This site asks an antibody to handle two kinds of chemistry at once. Charged side chains, many of them on loops, lie among nonpolar ones, so covering the greasy surface also risks stripping water from charges. The target is a MoaD/ThiS family protein from Candidatus Thorarchaeota.

Target sequence: MVTHVSDTAIKTRIRKLIVTEPKTVAQLLLELELSDDHVVLIGGKRVALDYQLEENDSVVVLPRIAGG

Starting antibody Fv: VH: QVQLVQSGAEVKKPGASVKVSCKASGYTFTEYYIQWVRQAPGQGLEWMGEIYAKSGKAEYTENFKDRVTMTRDTSTSTVYMELSSLRSEDTAVYYCAREYTLDNYIIALDVWGQGTLVTVSS VL: DIQMTQSPSSLSASVGDRVTITCGASENIYFYLNWYQQKPGKAPKLLIYGADSLADGVPSRFSGSGSGTDFTLTISSLQPEDFATYYCQNLISRPITFGQGTKVEIK

Co-folded model of the target and the binder:
């Protein structure tokens, strides 16, 4: 899915990826084997789990931090 | 220019409900989350939950999930927070705040409403 | 939940003093830490985002540093208008958590 990692992504531990087919944010996270408490950005704006992604959308996923 | 304006102060009795409004202007309302944070007198800030303005999808902290409902009206660019079964310890200033992403990946609460004092007393 | 612990809880300092406030996170939050300033009777105002970046309109006497679990807010030369309570915040995870606050009083 995503192979390119920028200096910013390494330092911030973010994932940048391109959506290959229409799906919701929840479906994307499930495919990535990530929990649904991850923060997802589209165009630099946080979106909810029910947000509809389209083919070729550029997505950023922030790292998950488990609360204690 | 970006502004959040909240409804006025409320006085309530224990067991009642309160609904606080937060009207947004100066930006595209549906593109952002709105956070709700309260502050009891002399105390710190306590996060209550959030709502995505586009879909109305809301998430609440465990402490409030059974008593709080967050909704929005996109035609008036307004979010609402309703807290039920009020107790004296719910006396606080209630704030709405816009969640904004700085530098394309840093999330912060960049604009806050003026606050709404809710007093719960017998 | 990620606990945010500020130190000190309060302090008194003179105009011109260098003031340092610390914030510890119970887990690694990388640099996803914000600082807010709240003056009496007012809503909080974003001061520093991403540990070290000044929000628009914030004077250069304010600075932030740190990453991981240990963060610092510094006021290089305290001014009378800096009387306020300062809060650190984790926003990268849910629930959102704030430090308990540090009240700065001017002598």
């Amino acid at each position: 899915m995503v192979t390119h990692v920028s200096d910013t992504a390494i330092k911030t531990r973010i994932r940048k990826l391109i959506v290959t087919e229409p799906k919701t944010v929840a479906q994307l996270l499930l495919e990535l084997e990530l929990s649904d408490d991850h923060v997802v950005l589209i165009g630099g704006k946080r979106v909810a789990l029910d947000y509809q992604l389209e083919e070729n959308d550029s997505v950023v996923v922030l790292p998950r931090i488990a609360g204690g | 220019q970006v502004q959040l304006v909240q409804s006025g102060a409320e006085v309530k009795k224990p067991g009642a409900s309160v609904k606080v409004s937060c009207k947004a202007s100066g930006y595209t309302f549906t593109e952002y989350y709105i956070q709700w944070v309260r502050q009891a007198p002399g105390q710190g800030l306590e996060w209550m939950g959030e709502i995505y303005a586009k879909s109305g999808k809301a998430e609440y902290t465990e402490n409030f999930k059974d008593r709080v409902t967050m909704t929005r009206d996109t035609s008036t660019s307004t979010v609402y927070m309703e807290l039920s079964s009020l107790r004296s310890e719910d006396t606080a200033v209630y704030y709405c705040a816009r969640e904004y992403t700085l530098d394309n990946y840093i999330i912060a609460l960049d604009v806050w409403g003026q606050g709404t004092l809710v007093t719960v007393s017998s | 939940d990620i606990q945010m612990t500020q130190s000190p809880s309060s302090l008194s300092a003179s105009v011109g003093d260098r003031v340092t406030i610390t914030c510890g996170a119970s887990e690694n939050i990388y640099f996803y830490l914000n600082w807010y300033q709240q003056k009496p009777g007012k809503a909080p105002k974003l001061l520093i985002y991403g540990a070290d970046s000044l929000a628009d309109g914030v004077p250069s006497r304010f600075s932030g540093s740190g990453s991981g679990t240990d963060f610092t807010l510094t006021i290089s030369s305290l001014q009378p208008e800096d009387f306020a309570t300062y809060y650190c915040q984790n926003l990268i995870s849910r629930p959102i958590t704030f430090g308990q606050g540090t009240k700065v009083e001017i002598k």

Every structure and binding effect here is computed by a model that predicts and assesses the complex, and none is measured. Antibody residues are marked heavy or light, and numbering runs sequentially along each chain instead of following an antibody scheme. Each candidate makes a substitution in the reference, the best design so far, and is compared with it.

## Candidate 1: light Y32T

Q: Light Y32 in CDR-L1 hydrogen-bonds to the backbone of target T12 and rests against target P63. What happens with threonine here?

A: Predicted binding is reduced, so the starting design remains the reference. The model cannot place this candidate reliably. Threonine keeps a hydroxyl but probably lacks the reach and surface of the ring.

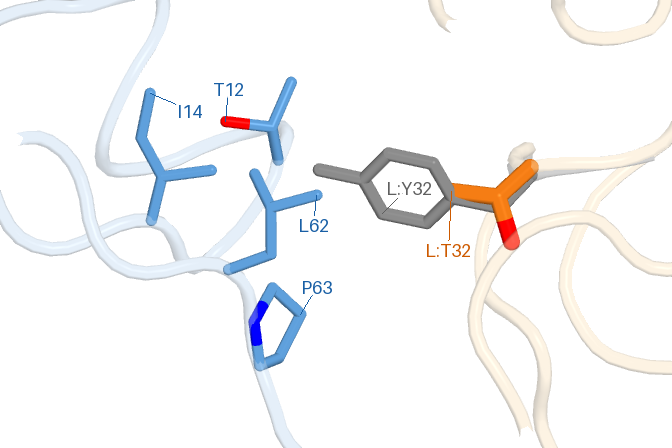
Light Y32T overlaid on the reference pose near target T12, I14, L62 and P63, with the old side chain gray, the new one orange and target residues blue. Here and below, any dashes link polar atoms that lie close in one sampled model; a bond that most other predictions lack is treated as absent in the text.

## Candidate 2: heavy T101V

Q: Heavy T101 in CDR-H3 touches target G44 and hydrogen-bonds to its backbone. How does the similarly sized valine fare?

A: The modelled interaction gets stronger, and heavy T101V joins the reference. Valine trades those contacts for target L41. Heavy I107 also reaches target V39, and light Y30 hydrogen-bonds to target R13, while light F31 leaves target K11. Nonpolar packing seems worth more here than the lost hydrogen bond.

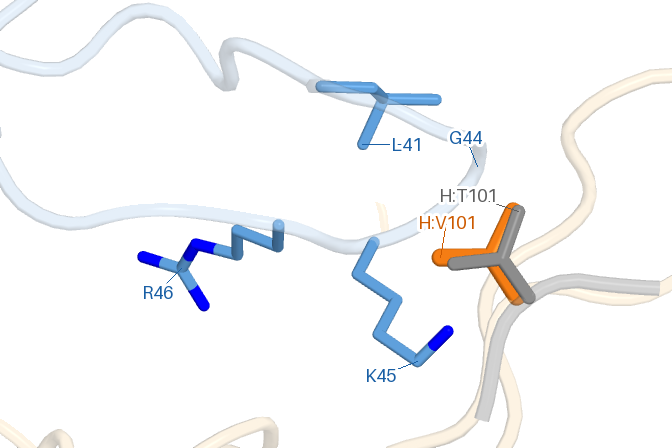
Heavy T101V beside target L41, G44, K45 and R46.

## Candidate 3: heavy I107L

Q: Heavy I107 in CDR-H3 lies against target V39 and L62. What follows from substituting its isomer, leucine?

A: Predicted binding is essentially unchanged, and isoleucine stays. Leucine touches the same pair, with some contacts shifting elsewhere, which suggests that this patch accepts either nonpolar shape.

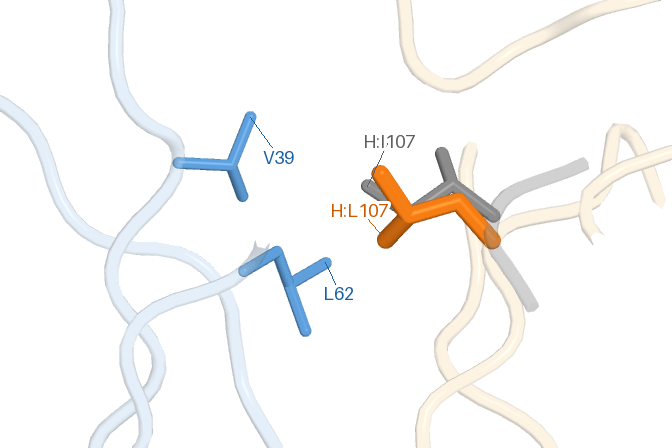
Heavy I107L with target V39 and L62.

## Candidate 4: light P95V

Q: Light P95 in CDR-L3 has no lasting contact with the target. What does valine do in its place?

A: It is predicted to boost binding and is carried forward. Valine makes no consistent contact either, but neighboring light R94 now meets target D37 and hydrogen-bonds to the backbone of target D36. Light F31 gains target D7, while heavy I107 loses target V39. Removing proline's backbone constraint may let the loop settle more favorably.

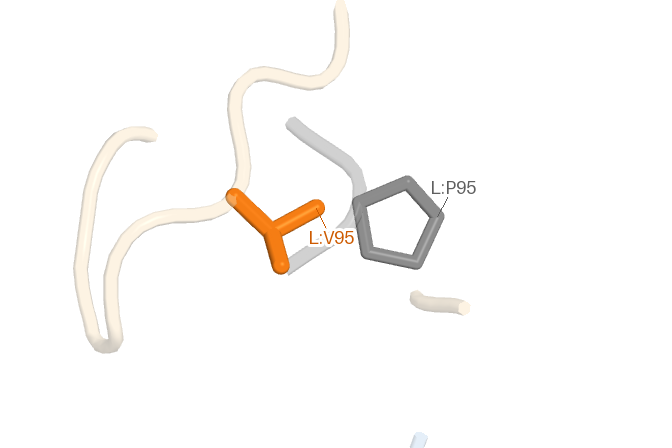
Light P95V, with no target residue near enough to draw.

## Candidate 5: light N90A

Q: Light N90, also in CDR-L3, makes no regular target contact. How does trimming it to alanine turn out?

A: The candidate is about as likely to bind, by the model, and is not adopted. Alanine likewise stays off the target. Light R94 loses its hydrogen bond to target D36, so that bond alone probably does not explain the previous gain.

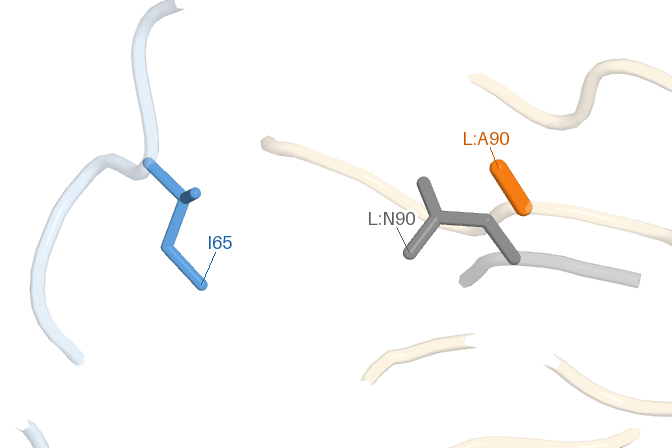
Light N90A with target I65.

## Candidate 6: heavy K57R

Q: Heavy K57 in CDR-H2 touches target A48 and D50. What is the effect of arginine, which is also positive?

A: Predicted binding is improved, making this the new reference. Arginine keeps both contacts and adds target L49, while heavy I107 regains target V39. Its broad guanidinium group plausibly covers this target loop more fully.

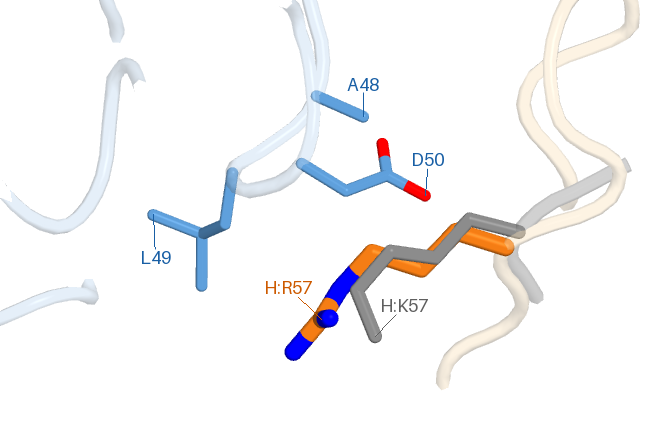
Heavy K57R alongside target A48, L49 and D50.

## Candidate 7: heavy Y33H

Q: Heavy Y33 in CDR-H1 sits against target R46 and A48. How does histidine's smaller ring compare?

A: The modelled interaction gets weaker, and tyrosine is retained. Histidine keeps both partners, adds target V47 and hydrogen-bonds to target R46, so the local contacts do not explain the decline. Farther away, light E27 loses its packing against target G67, and light R94 swaps its bond to target D36 for a salt bridge with target D37.

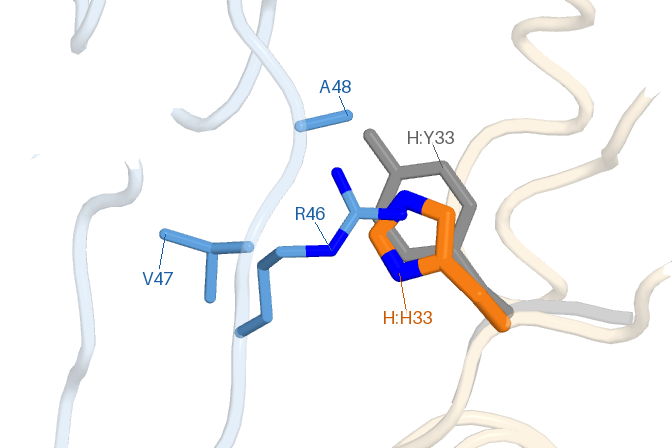
Heavy Y33H near target R46, V47 and A48.

## Candidate 8: heavy E99M

Q: Heavy E99 in CDR-H3 forms a salt bridge with target R46. What comes of placing methionine there?

A: This candidate is far less likely to bind, by the model, and is set aside. No dependable arrangement of the complex emerges. Neutral methionine cannot form the salt bridge, which probably leaves the target's arginine poorly compensated.

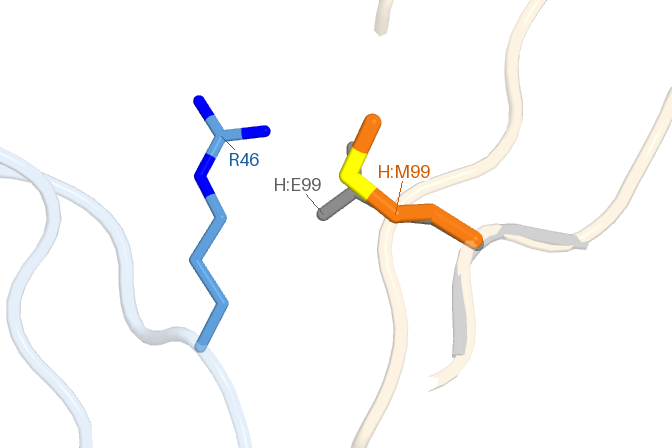
Heavy E99M overlaid on the reference pose beside target R46.

## Candidate 9: light F31N

Q: Light F31 in CDR-L1 contacts target D7, I10 and K11. What happens with a small, polar asparagine?

A: Predicted binding holds about level, and the reference stands. Asparagine only grazes target I10, suggesting that the ring's contacts with this helix contribute little overall.

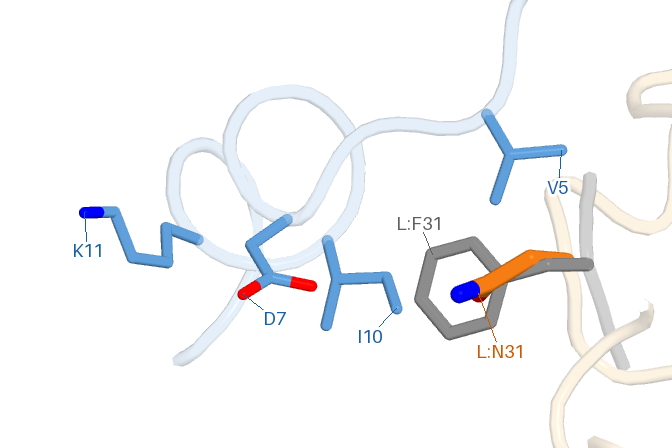
Light F31N with target V5, D7, I10 and K11.

## Candidate 10: heavy I106V

Q: Heavy I106 in CDR-H3 has no persistent target partner. What does shortening it to valine do?

A: The modelled interaction stays much the same, so isoleucine remains. Valine finds no partner either. Despite a few contact changes elsewhere, the missing carbon appears dispensable.

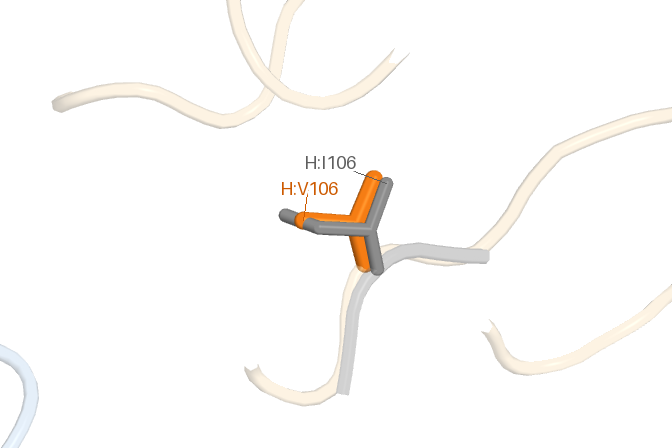
Heavy I106V, with no target residue within drawing range.

## Candidate 11: light R94K

Q: Light R94 in CDR-L3 hydrogen-bonds to the backbone of target D36 and touches target D37, V39 and the like-charged R46. How does lysine perform?

A: There is no clear change in predicted binding, and arginine is kept. Lysine touches only target D37. Reduced repulsion from target R46 may offset the lost contacts.

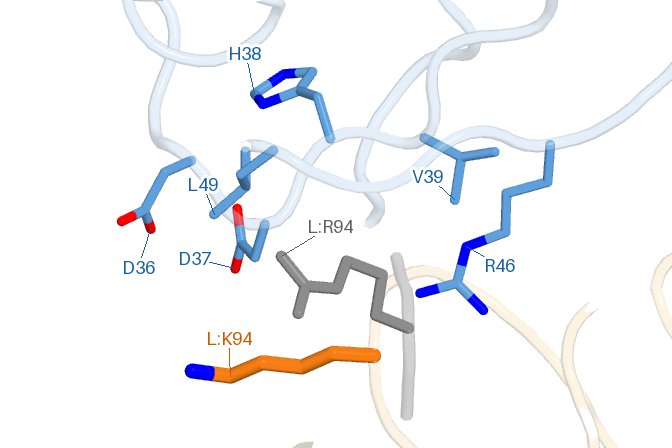
Light R94K among target D36, D37, H38, V39, R46 and L49.

## Candidate 12: light Y30W

Q: Light Y30 in CDR-L1 leans on target S6 and I10. What results from the larger tryptophan?

A: By the model, binding is about equally likely, which leaves the reference in place. Tryptophan contacts target I65 instead, and light E27 stops packing against target G67. This position seems to accommodate either ring.

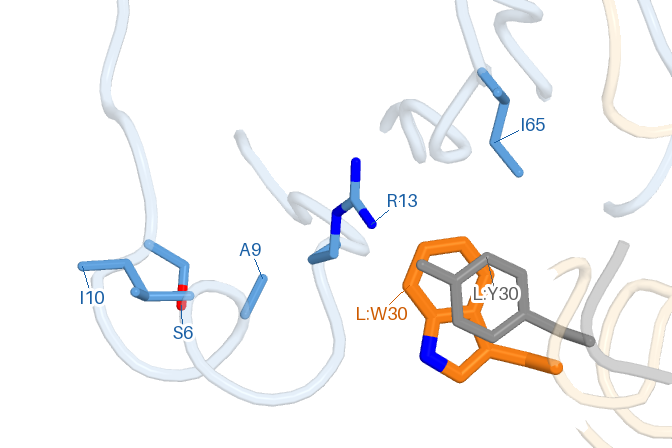
Light Y30W near target S6, A9, I10, R13 and I65.

## Candidate 13: heavy Y52M

Q: Heavy Y52 in CDR-H2 covers target V47, A48 and Y51. How does methionine fare?

A: Predicted binding is greatly reduced, and the substitution is dropped. Methionine retains only target A48. Heavy K54 also loses target Y51, and heavy S55 and R57 lose target D50, although the light chain gains some packing. The rigid ring probably both covers this patch and steadies CDR-H2 against it.

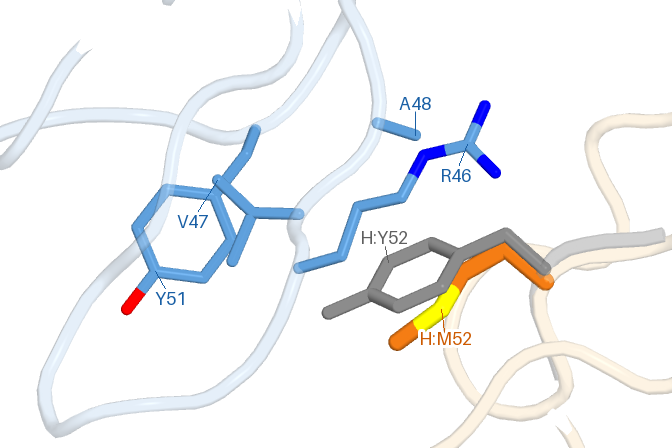
Heavy Y52M with target R46, V47, A48 and Y51.

## Candidate 14: heavy I107R

Q: Heavy I107 in CDR-H3 now rests on target V39. What happens when it becomes arginine?

A: The modelled interaction gets much weaker, so isoleucine stays. The model finds no convincing placement for the complex. Since leucine is tolerated, the likely problem is forcing a long, charged side chain onto a nonpolar patch near target R46.

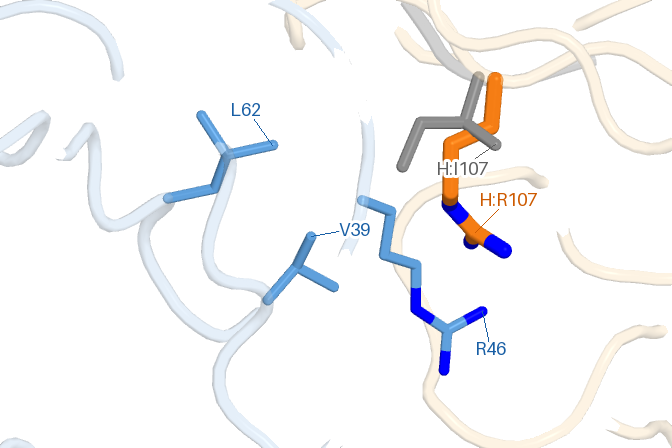
Heavy I107R overlaid on the reference pose with target V39, R46 and L62.

## Candidate 15: heavy Y33R

Q: Heavy Y33 in CDR-H1 still contacts target R46 and A48. What does arginine do here?

A: It is predicted to diminish binding sharply and is not kept. The binding geometry is too uncertain to read, though repulsion from target R46 is plausible. Together with the histidine result, this suggests a preference for tyrosine's large, neutral ring.

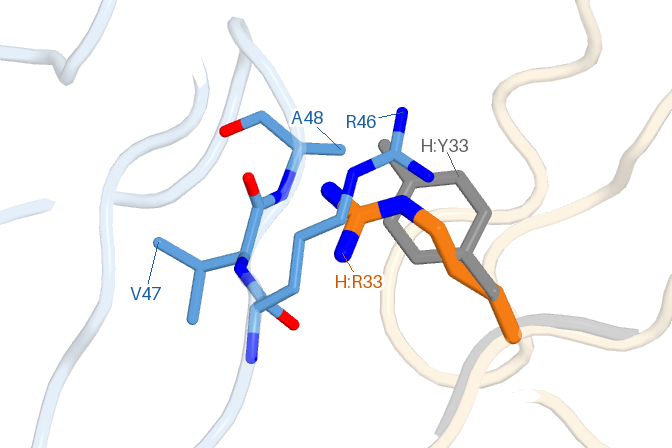
Heavy Y33R overlaid on the reference pose near target R46, V47 and A48.

## Candidate 16: heavy Y32D

Q: Heavy Y32 in CDR-H1 lies along target K45. What is the effect of aspartate?

A: Binding becomes less likely, by the model, and tyrosine remains. Aspartate does form a salt bridge with target K45. That lysine already pairs with heavy E31, however, so another acid may not repay the loss of aromatic packing.

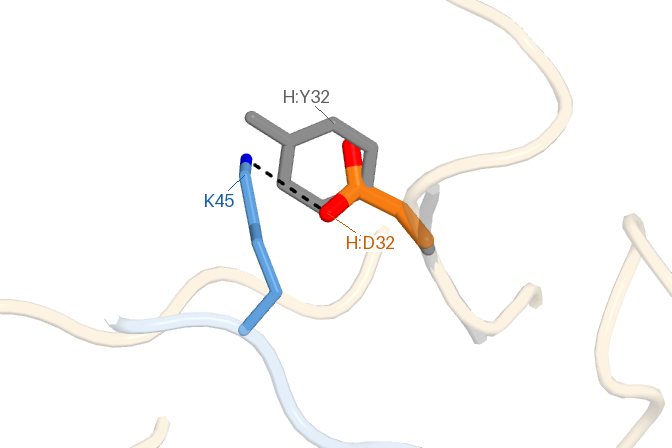
Heavy Y32D beside target K45.

## Candidate 17: heavy Y105I

Q: Heavy Y105 in CDR-H3 spans target I14, L41, V60 and L62. How does isoleucine compare?

A: Predicted binding is reduced, and the reference is retained. Isoleucine reaches only target L62, while the light chain gains some hydrogen bonds and loses other contacts. Although nonpolar, isoleucine is probably too short to cover this broad patch.

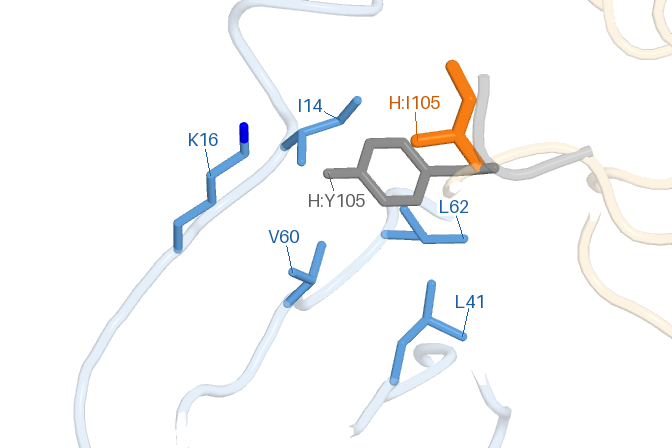
Heavy Y105I with target I14, K16, L41, V60 and L62.

## What the target asks of a binder

The best design combines heavy T101V/K57R with light P95V. Its predicted binding is greatly improved over the start, and its interface is modelled with confidence.

Final sequence: VH: QVQLVQSGAEVKKPGASVKVSCKASGYTFTEYYIQWVRQAPGQGLEWMGEIYAKSGRAEYTENFKDRVTMTRDTSTSTVYMELSSLRSEDTAVYYCAREYVLDNYIIALDVWGQGTLVTVSS VL: DIQMTQSPSSLSASVGDRVTITCGASENIYFYLNWYQQKPGKAPKLLIYGADSLADGVPSRFSGSGSGTDFTLTISSLQPEDFATYYCQNLISRVITFGQGTKVEIK

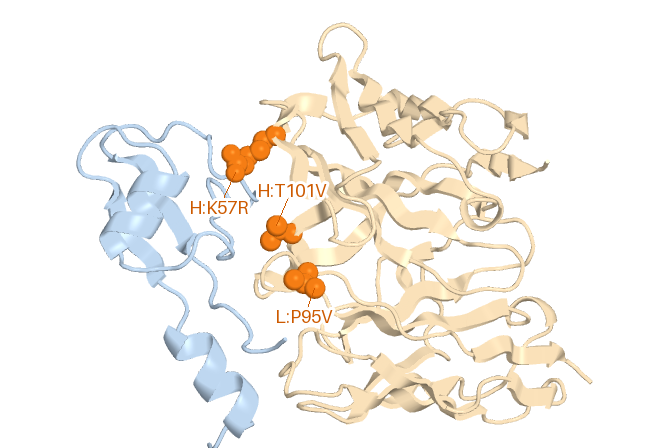
The whole final complex, with the target pale blue, the binder pale orange and side chains that differ from the start as orange spheres.

The predictions favor an acidic, aromatic heavy-chain surface around the target loop from K45 to Y51. Heavy E99 and E50 pair with target R46, and heavy E31 with target K45, although only heavy E99 is tested among these acids. Tyrosines at heavy 32, 33 and 52 outperform every replacement tried, and arginine is preferred to lysine at heavy 57.

Against the target's nonpolar I14, V39, L41, V60 and L62, the model favors valine at heavy 101, a broad tyrosine at heavy 105, and isoleucine or leucine at heavy 107. In the light chain it prefers tyrosine to threonine at 32, as tested in the starting design, and valine to proline at 95, probably for loop shape. Light 30, 31, 90 and 94 and heavy 106 tolerate the substitutions tried.

The predictions argue against removing the charge of heavy E99, putting arginine at heavy 33 or 107 near target R46, and giving up the key tyrosine rings, even in exchange for a new hydrogen bond or salt bridge.